# A nanobody against a GYD domain-containing protein

A phenylalanine at the end of a helix marks this site on the target, a GYD domain-containing protein from Chloroflexota. Around it lie a second helix, rich in lysine, and a glycine-rich loop that leads into acidic residues.

Target sequence: MMATYLVLVKMTGGGAGVDSEPMKDAIAGGAPKSRKLIEQHGGKLIEIYLTMGQFDGAAIVEFPDDLSCTQAMLAWSEFGVHTETLRAYPEEEWGAIAAGI

Starting nanobody: QVQLQESGGGLVQPGGSLRLSCAASGRTLSKYAASWFRQAPGKEREFVAVAGRLSDFTFYADSVQGRFTVSRDDAKNTVYLQMNSLKPEDTAVYYCAIGNLRWGNPKVKYWGQGTQVTVSA

Predicted complex (target, then binder):
Amino acid sequence: MMATYLVLVKMTGGGAGVDSEPMKDAIAGGAPKSRKLIEQHGGKLIEIYLTMGQFDGAAIVEFPDDLSCTQAMLAWSEFGVHTETLRAYPEEEWGAIAAGI
Amino acid sequence: QVQLQESGGGLVQPGGSLRLSCAASGRTLSKYAASWFRQAPGKEREFVAVAGRLSDFTFYADSVQGRFTVSRDDAKNTVYLQMNSLKPEDTAVYYCAIGNLRWGNPKVKYWGQGTQVTVSA
């Protein structure tokens, strides 16, 4: 049974150093690497987006529990990002939530 | 001030194996992701593999996936590249590199000196 999370992402630029490839290629390659990292922690990457505004990306992910999600998000920060992670409930779960109000 | 020195290159027949090592100075490896690149004559330097510093994360270029394995031993301040099922197309100077990541891609702070790998009959 998997829980859903909405992850909002800001790039930190990775600090000092020289990029090993142009930004356009780094952006294009980011989703496969992110998917592998999420899967290594028992999760699934459902959707990932580049975004405009205060965040640079967003992802819909699933994990079996909060611990695995937390571990993955901390590991993902190594990619040169900061994340804000929201436990999210897909529309099909809203009936159960409403019934308990 | 960080120095990286590769070793383990050489001449090997197609289908053979080599293990490259990269020793970092000053106990610096644990601060960075570690990666391998290669450059064949007349070609641009290309990404081969990366190992994250925080987790077991690894990622490989499509051309080497399933044949090469990157690993690190932070206690020995060393990163490795195990190369199996070598092909003539793998012939290149191999460089290790350390730095942080941006979108999961290496942002290189320090490069190694390079070690030659030649795959031929």
């Amino acid at each position: 049974m998997m829980a859903t999370y909405l992850v909002l992402v800001k790039m930190t630029g990775g600090g000092a150093g020289v990029d090993s490839e142009p930004m356009k290629d780094a952006i294009a390659g980011g989703a496969p690497k992110s998917r592998k990292l999420i899967e290594q922690h028992g999760g699934k990457l459902i959707e990932i987006y580049l975004t405009m505004g205060q965040f640079d990306g967003a992802a819909i992910v699933e994990f079996p529990d909060d611990l695995s999600c937390t571990q993955a998000m901390l590991a993902w920060s190594e990619f040169g990002v900061h994340t804000e992670t929201l436990r999210a409930y897909p529309e099909e779960e809203w009936g159960a939530i409403a019934a308990g109000i | 001030q960080v120095q990286l020195q590769e070793s383990g290159g050489g001449l090997v027949q197609p289908g053979g194996s080599l293990r490259l090592s990269c020793a970092a100075s000053g106990r610096t490896l644990s601060k960075y992701a570690a990666s391998w690149f290669r450059q064949a004559p007349g070609k641009e330097r290309e990404f081969v593999a990366v190992a994250g510093r925080l987790s077991d994360f690894t990622f490989y270029a499509d051309s080497v996936q399933g044949r090469f394995t990157v690993s690190r031993d932070d206690a020995k301040n060393t990163v490795y590249l195990q190369m199996n099922s070598l092909k003539p197309e793998d012939t290149a100077v191999y460089y290790c590199a350390i730095g942080n990541l941006r979108w999961g891609n290496p942002k290189v702070k320090y490069w190694g000196q390079g070690t030659q790998v030649t795959v031929s009959a």

Every structure and outcome here is a computed prediction, untested in the laboratory. Numbering runs sequentially along each chain and follows no antibody scheme.

That phenylalanine is the target's F79. In the starting model, the binder's CDR2 loop lies against the target's K33, K36, L37, E78 and F79, while CDR3 stretches from F79 to the glycine-rich loop. Each round makes one replacement in the binder and compares the result with the running best, initially the starting design.

## Round 1: N100R

What happens when N100R puts arginine into CDR3?

The design ranks far worse and is dropped. The binder's N100 rests against the target's G14 and hydrogen-bonds to its backbone, whereas the arginine variant cannot be placed reliably. A short amide probably suits this close approach to the main chain better than a long, charged group.

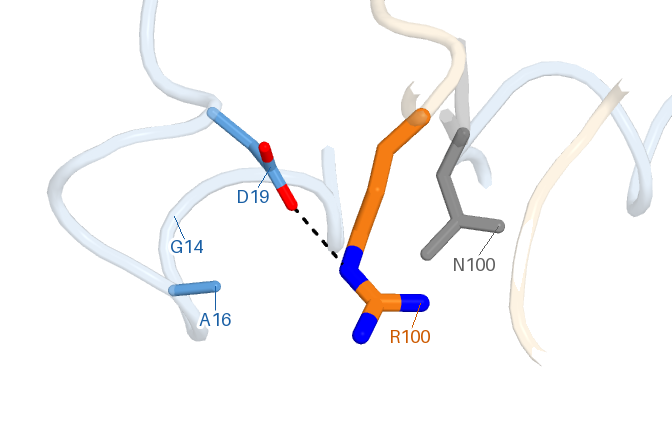
N100R near the target's G14, A16 and D19, with the old side chain gray, the new one orange and target residues blue, as in all close-ups. The close-ups each come from a single predicted structure, whose polar contacts are dashed; the text counts only contacts that most of the models share.

## Round 2: G104R

How does G104R, further along CDR3, fare?

It ranks far worse, so glycine stays. The binder's G104 only grazes the target's K33 and F79, and with arginine the model finds no dependable arrangement of the complex. There may be little room here, or the loop may need a bend that glycine makes easily.

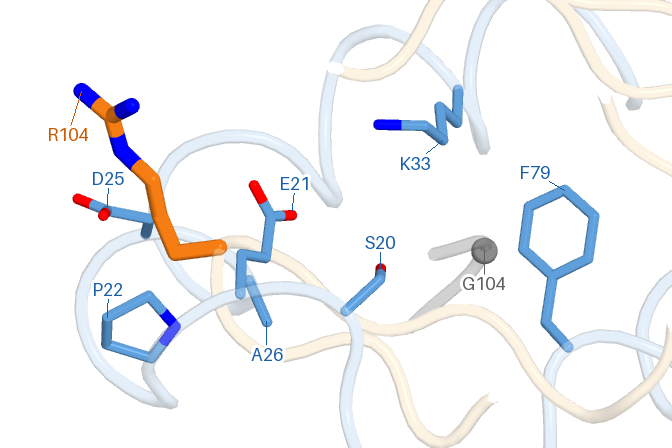
G104R, overlaid on the earlier design's pose, near the target's E21, A26, K33 and F79.

## Round 3: S55Y

What does S55Y, a ring in place of a CDR2 serine, do?

This variant ranks far worse and is set aside. The binder's S55 just brushes the target's A75 and E78, and the tyrosine version has no trustworthy pose. Such light contacts explain little, though serine could be helping to shape its own loop.

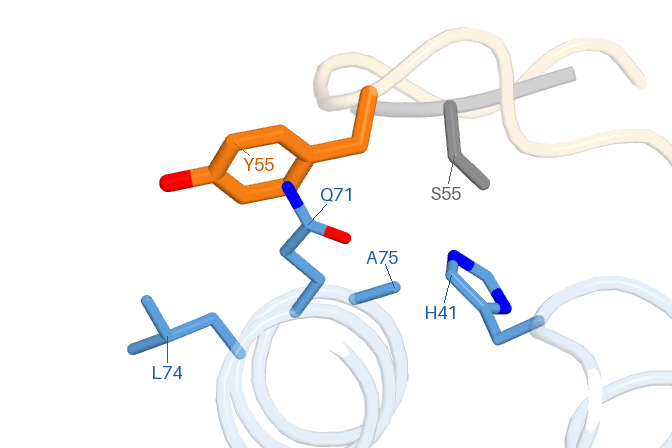
S55Y beside the target's H41, Q71, L74 and A75.

## Round 4: F57R

Where does F57R, in CDR2, leave the design?

It ranks far worse than the running best, which stands. The binder's F57 nestles among the target's K33, L37 and F79; with arginine, the placement becomes uncertain. The likely cost is exchanging a nonpolar ring for a charge on a largely greasy patch.

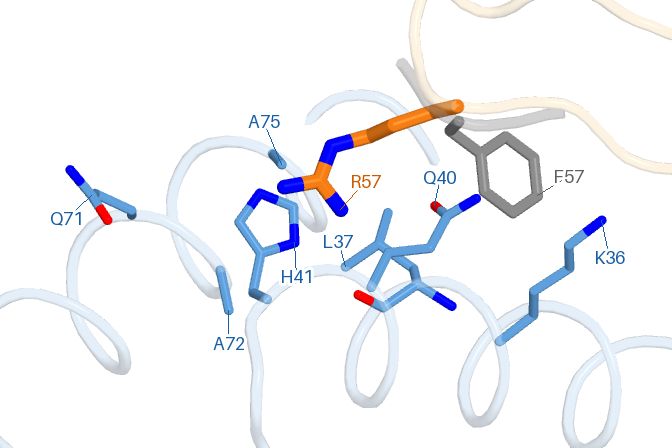
F57R, overlaid on the earlier design's pose, near the target's K36, L37, Q40 and A75.

## Round 5: L54T

And L54T, a smaller, more polar residue in CDR2?

The result ranks worse, and leucine is kept. The binder's L54 leans on the target's E78 and hydrogen-bonds to it through its own backbone. No reliable pose emerges for threonine, which could in principle make that bond but may be too short to cover the glutamate's carbon chain.

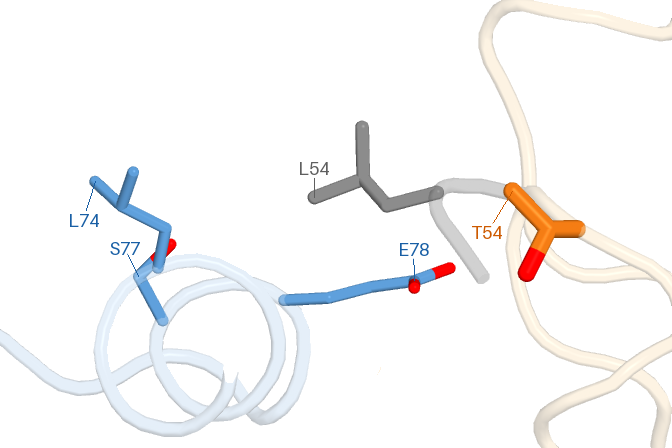
L54T, overlaid on the earlier design's pose, near the target's L74, S77 and E78.

## Round 6: A33P

What follows from A33P, over in CDR1?

The proline variant ranks worse and goes no further. The binder's A33 makes only glancing contact with the target's E78, yet the docking becomes doubtful once it is replaced. Proline restricts the backbone and lacks an amide hydrogen, so it may disturb the nanobody's own structure.

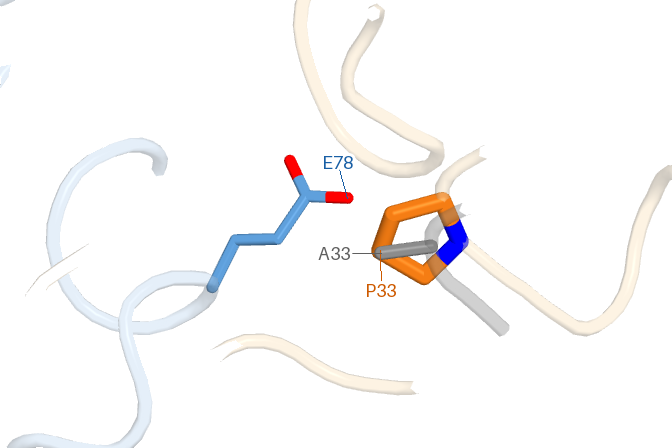
A33P beside the target's E78.

## Round 7: K107E

How does the charge reversal K107E in CDR3 turn out?

It ranks far worse, and lysine remains. The binder's K107 lies along the target's G14, G17 and D19 and hydrogen-bonds to the backbone of G15. The glutamate variant has no settled pose, plausibly because it cannot donate that bond and brings negative charge close to D19.

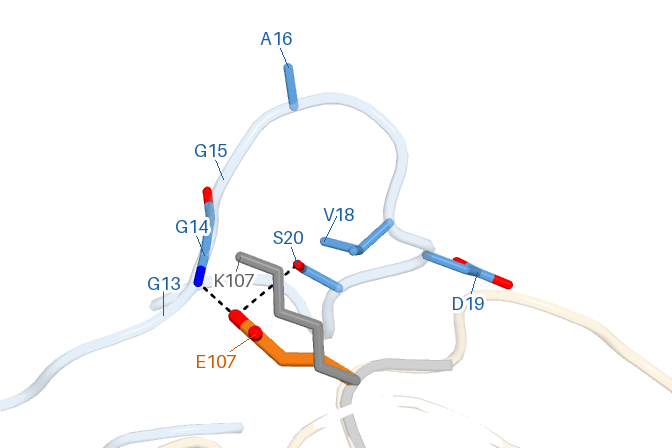
K107E near the target's G13, G14, G15 and D19.

## Round 8: S55A

What comes of S55A, which removes the hydroxyl from the CDR2 serine?

The design ranks far worse and is discarded. Serine's faint contact with the target's A75 and E78 gives way to a complex that cannot be modelled with confidence. Since tyrosine and alanine both lose, bulk alone is no explanation. A small hydroxyl may support the CDR2 turn, although the contacts do not show this.

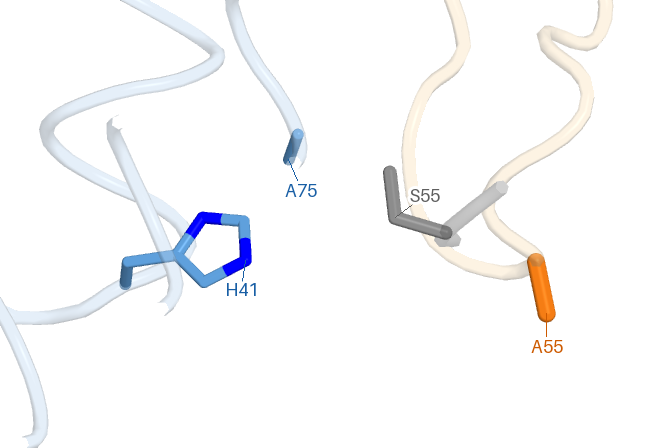
S55A, overlaid on the earlier design's pose, near the target's H41 and A75.

## Round 9: F59W

What is the effect of F59W, a larger ring in CDR2?

It ranks better and becomes the running best. The binder's W59 sits against the target's P32, K33 and K36, just as phenylalanine does. Its broader face may cover the proline and the lysines' carbon chains more fully. Elsewhere, the binder's K107 gains a salt bridge to the target's D19, which could also contribute.

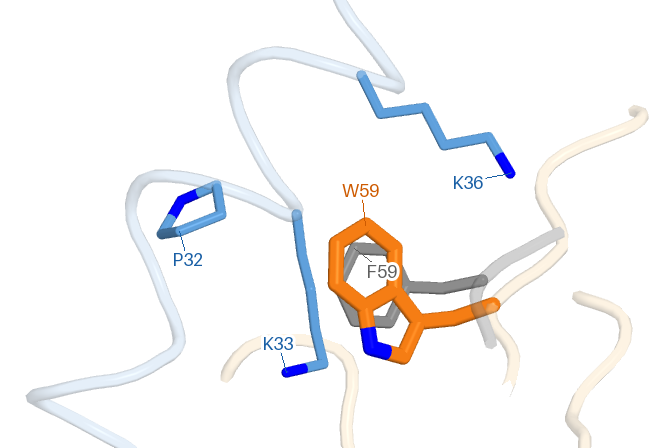
F59W against the target's P32, K33 and K36.

## Round 10: R102S

With W59 in place, what does R102S do in CDR3?

The design ranks about the same, so the running best keeps arginine. The binder's R102 lies against the target's D19 and M23, with a salt bridge to D19 and a hydrogen bond to the E21 backbone. Serine merely skims the target's M11, G13, D19 and F79, and the binder's K107 loses both its G14 contact and its D19 salt bridge. That so much can go at no clear cost suggests arginine's polar bonds bring little net benefit.

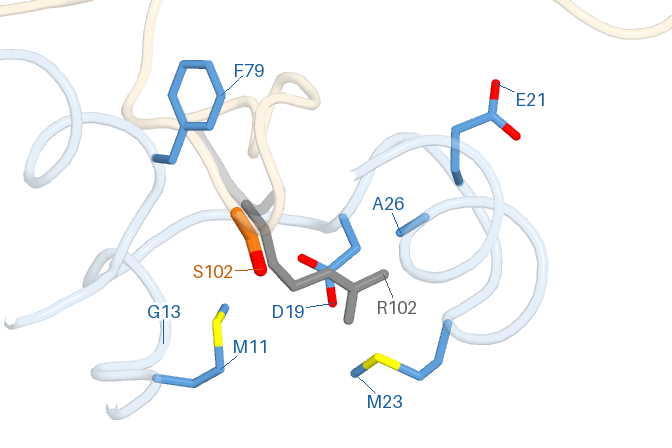
R102S near the target's M11, G13, D19, M23 and F79.

## Round 11: G104D

How does an acid fare in CDR3, with G104D?

This one ranks far worse and is not kept. Glycine's slight contact with the target's K33 and F79 is replaced by an uncertain pose, even though aspartate might seem a partner for K33. With both charges losing, lack of space or backbone strain is a likelier cause than the sign of the charge.

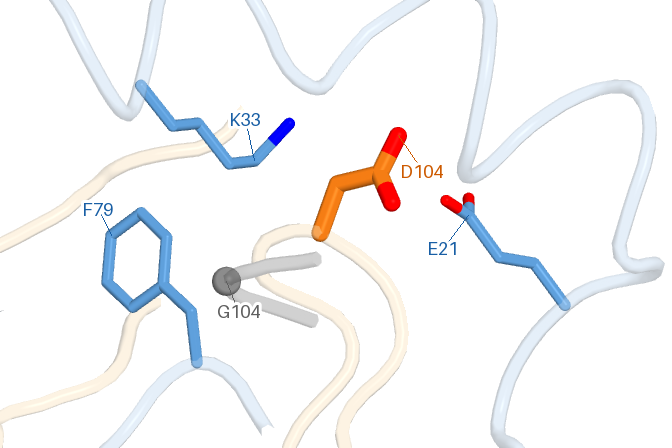
G104D, overlaid on the earlier design's pose, near the target's E21, K33 and F79.

## Round 12: W103N

What about W103N, a small amide for the CDR3 tryptophan?

It ranks far worse, leaving tryptophan in place. In the running best, the binder's W103 reaches the target's M11, A26 and L50, and its backbone hydrogen-bonds to that of F79. The asparagine variant is not placed convincingly, presumably because a small polar group cannot fill this hydrophobic pocket.

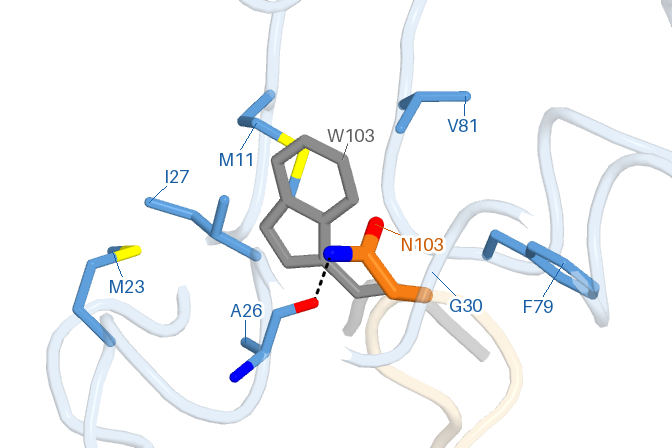
W103N among the target's M11, A26, I27, F79 and V81.

## Round 13: N105S

Where does N105S, a shorter polar residue in CDR3, end up?

The variant ranks better and joins W59 in the running best. Like asparagine, the binder's S105 touches and hydrogen-bonds to the target's E21, and it also settles against A26. The binder's N100 gains contact with the target's G15 and A16, including a backbone-to-backbone hydrogen bond to A16, while W103 loses touch with the target's L50. The smaller side chain may let CDR3 seat more comfortably.

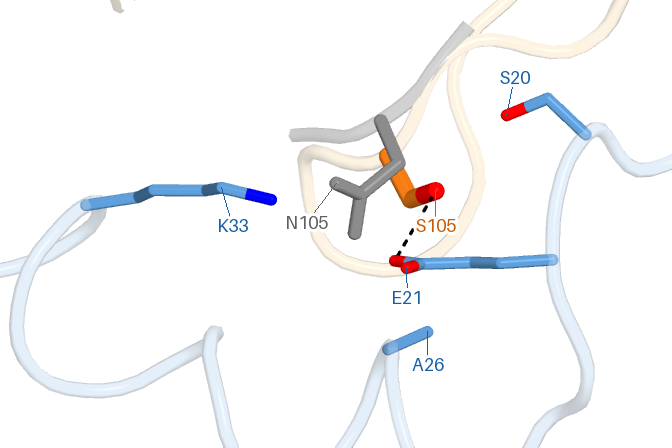
N105S near the target's S20, E21, A26 and K33.

## Round 14: W59Y

How does W59Y, another aromatic in CDR2, compare?

It ranks far worse, so W59 is retained. Tryptophan covers the target's P32, K33 and K36, but tyrosine yields no credible pose. Ring size alone cannot account for this, since phenylalanine holds the same patch in the starting design. The hydroxyl may be poorly accommodated, though the contacts leave that open.

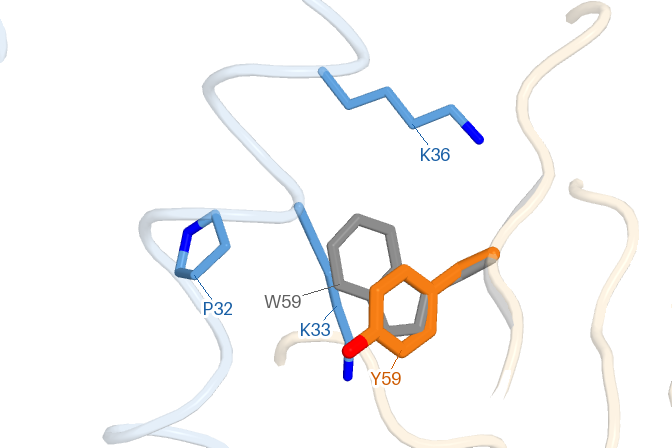
W59Y, overlaid on the earlier design's pose, near the target's P32, K33 and K36.

## Round 15: G104Q

What does the uncharged replacement G104Q do in CDR3?

The design ranks far worse, and glycine is carried forward. In the running best, the binder's G104 forms a main-chain hydrogen bond with the backbone of the target's F79; with glutamine, the pose is unreliable. Positive, negative and neutral side chains all lose here, which points to a need for glycine's compactness or flexibility.

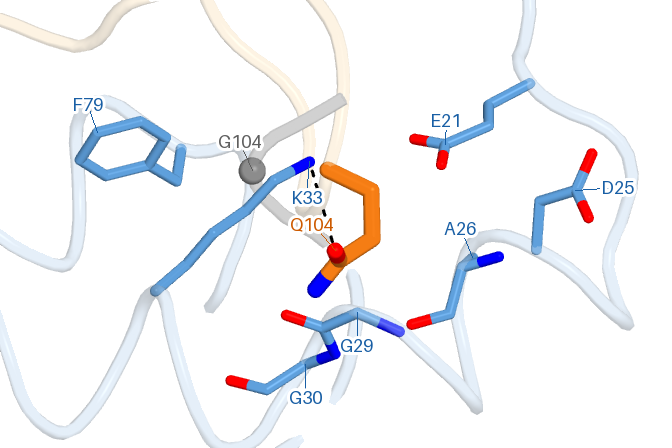
G104Q near the target's E21, A26, G30, K33 and F79.

## Round 16: F57D

What happens with F57D, an acid in CDR2?

It ranks far worse and is abandoned. The binder's F57 fits against the target's K33, L37 and F79, while the aspartate variant finds no dependable position despite the lysines nearby. As with arginine, losing the nonpolar ring is the probable cause.

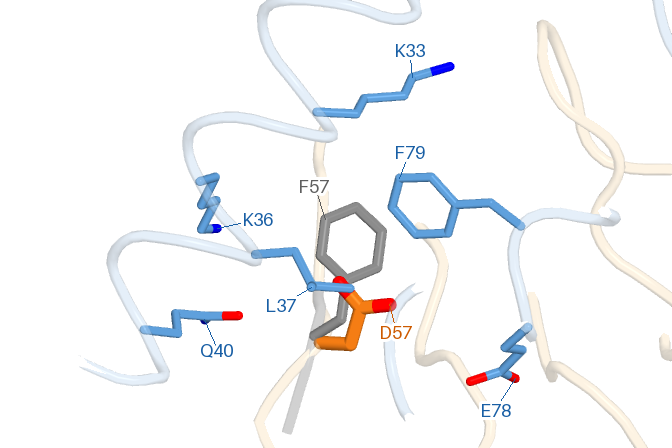
F57D, overlaid on the earlier design's pose, near the target's K33, K36, L37 and F79.

## Round 17: R102F

How does R102F, an aromatic ring in CDR3, fare?

The variant ranks better and takes over as the running best. Arginine's bonds to the target's D19 and E21 disappear, and phenylalanine lies against M11, G13, M23 and I27. The binder's W103 gains contact with the target's I48 and W76, although N100 gives up the contacts it acquired in round 13. Together with the even result for serine, this suggests that the spot rewards hydrophobic filling more than charge pairing.

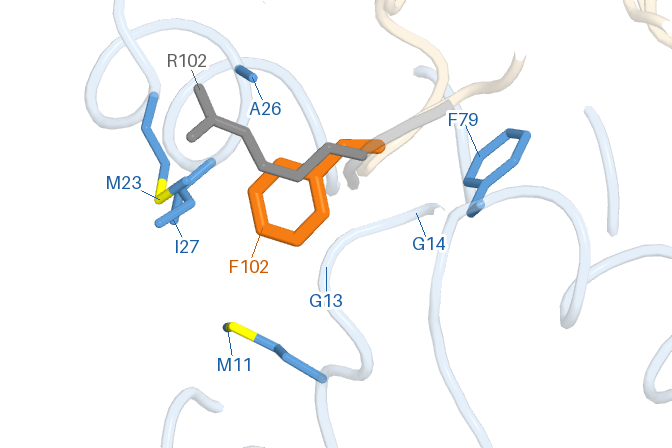
R102F among the target's M11, G13, M23 and I27.

## The design with F59W, R102F and N105S

The overall best carries these three replacements. It ranks far better than the starting design, and its interface is predicted with confidence.

Final nanobody: QVQLQESGGGLVQPGGSLRLSCAASGRTLSKYAASWFRQAPGKEREFVAVAGRLSDFTWYADSVQGRFTVSRDDAKNTVYLQMNSLKPEDTAVYYCAIGNLFWGSPKVKYWGQGTQVTVSA

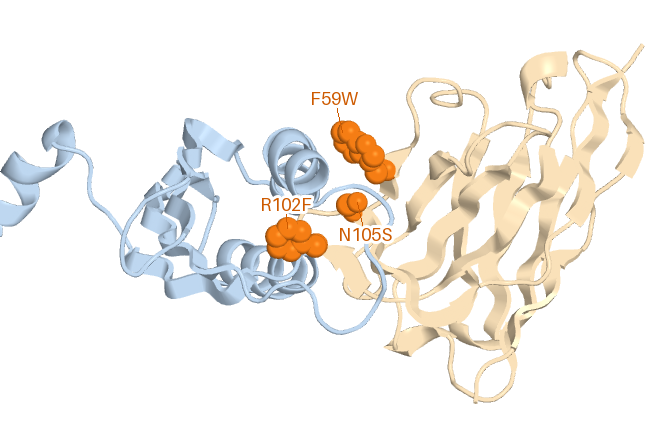
The whole final complex, with the target pale blue, the binder pale orange and the side chains that differ from the start as orange spheres.

## What does this target want from a binder?

The predictions favor aromatic side chains on two nonpolar areas. In CDR3, the binder's F102 and W103 fill the pocket around the target's M11, M23, I27, I48, W76 and V81. In CDR2, F57 meets the target's K33, L37 and F79, and W59 covers P32, K33 and K36. Leucine is preferred to threonine at the binder's position 54, beside the target's E78.

Along the target's glycine-rich loop and the acids after it, the models favor well-placed polar groups: the binder's N100 for a backbone hydrogen bond, S105 for the target's E21, and K107 for D19 and the loop backbone. The binder's P106 and V108 add main-chain bonds to the target's S20 and V18, though neither is varied here.

The predictions also favor keeping the binder's A33, S55 and G104, despite their modest contacts. They argue against a charge at 57, tyrosine at 59, arginine at 100, a small polar residue at 103, an acid at 107 and any of the side chains tried at 104.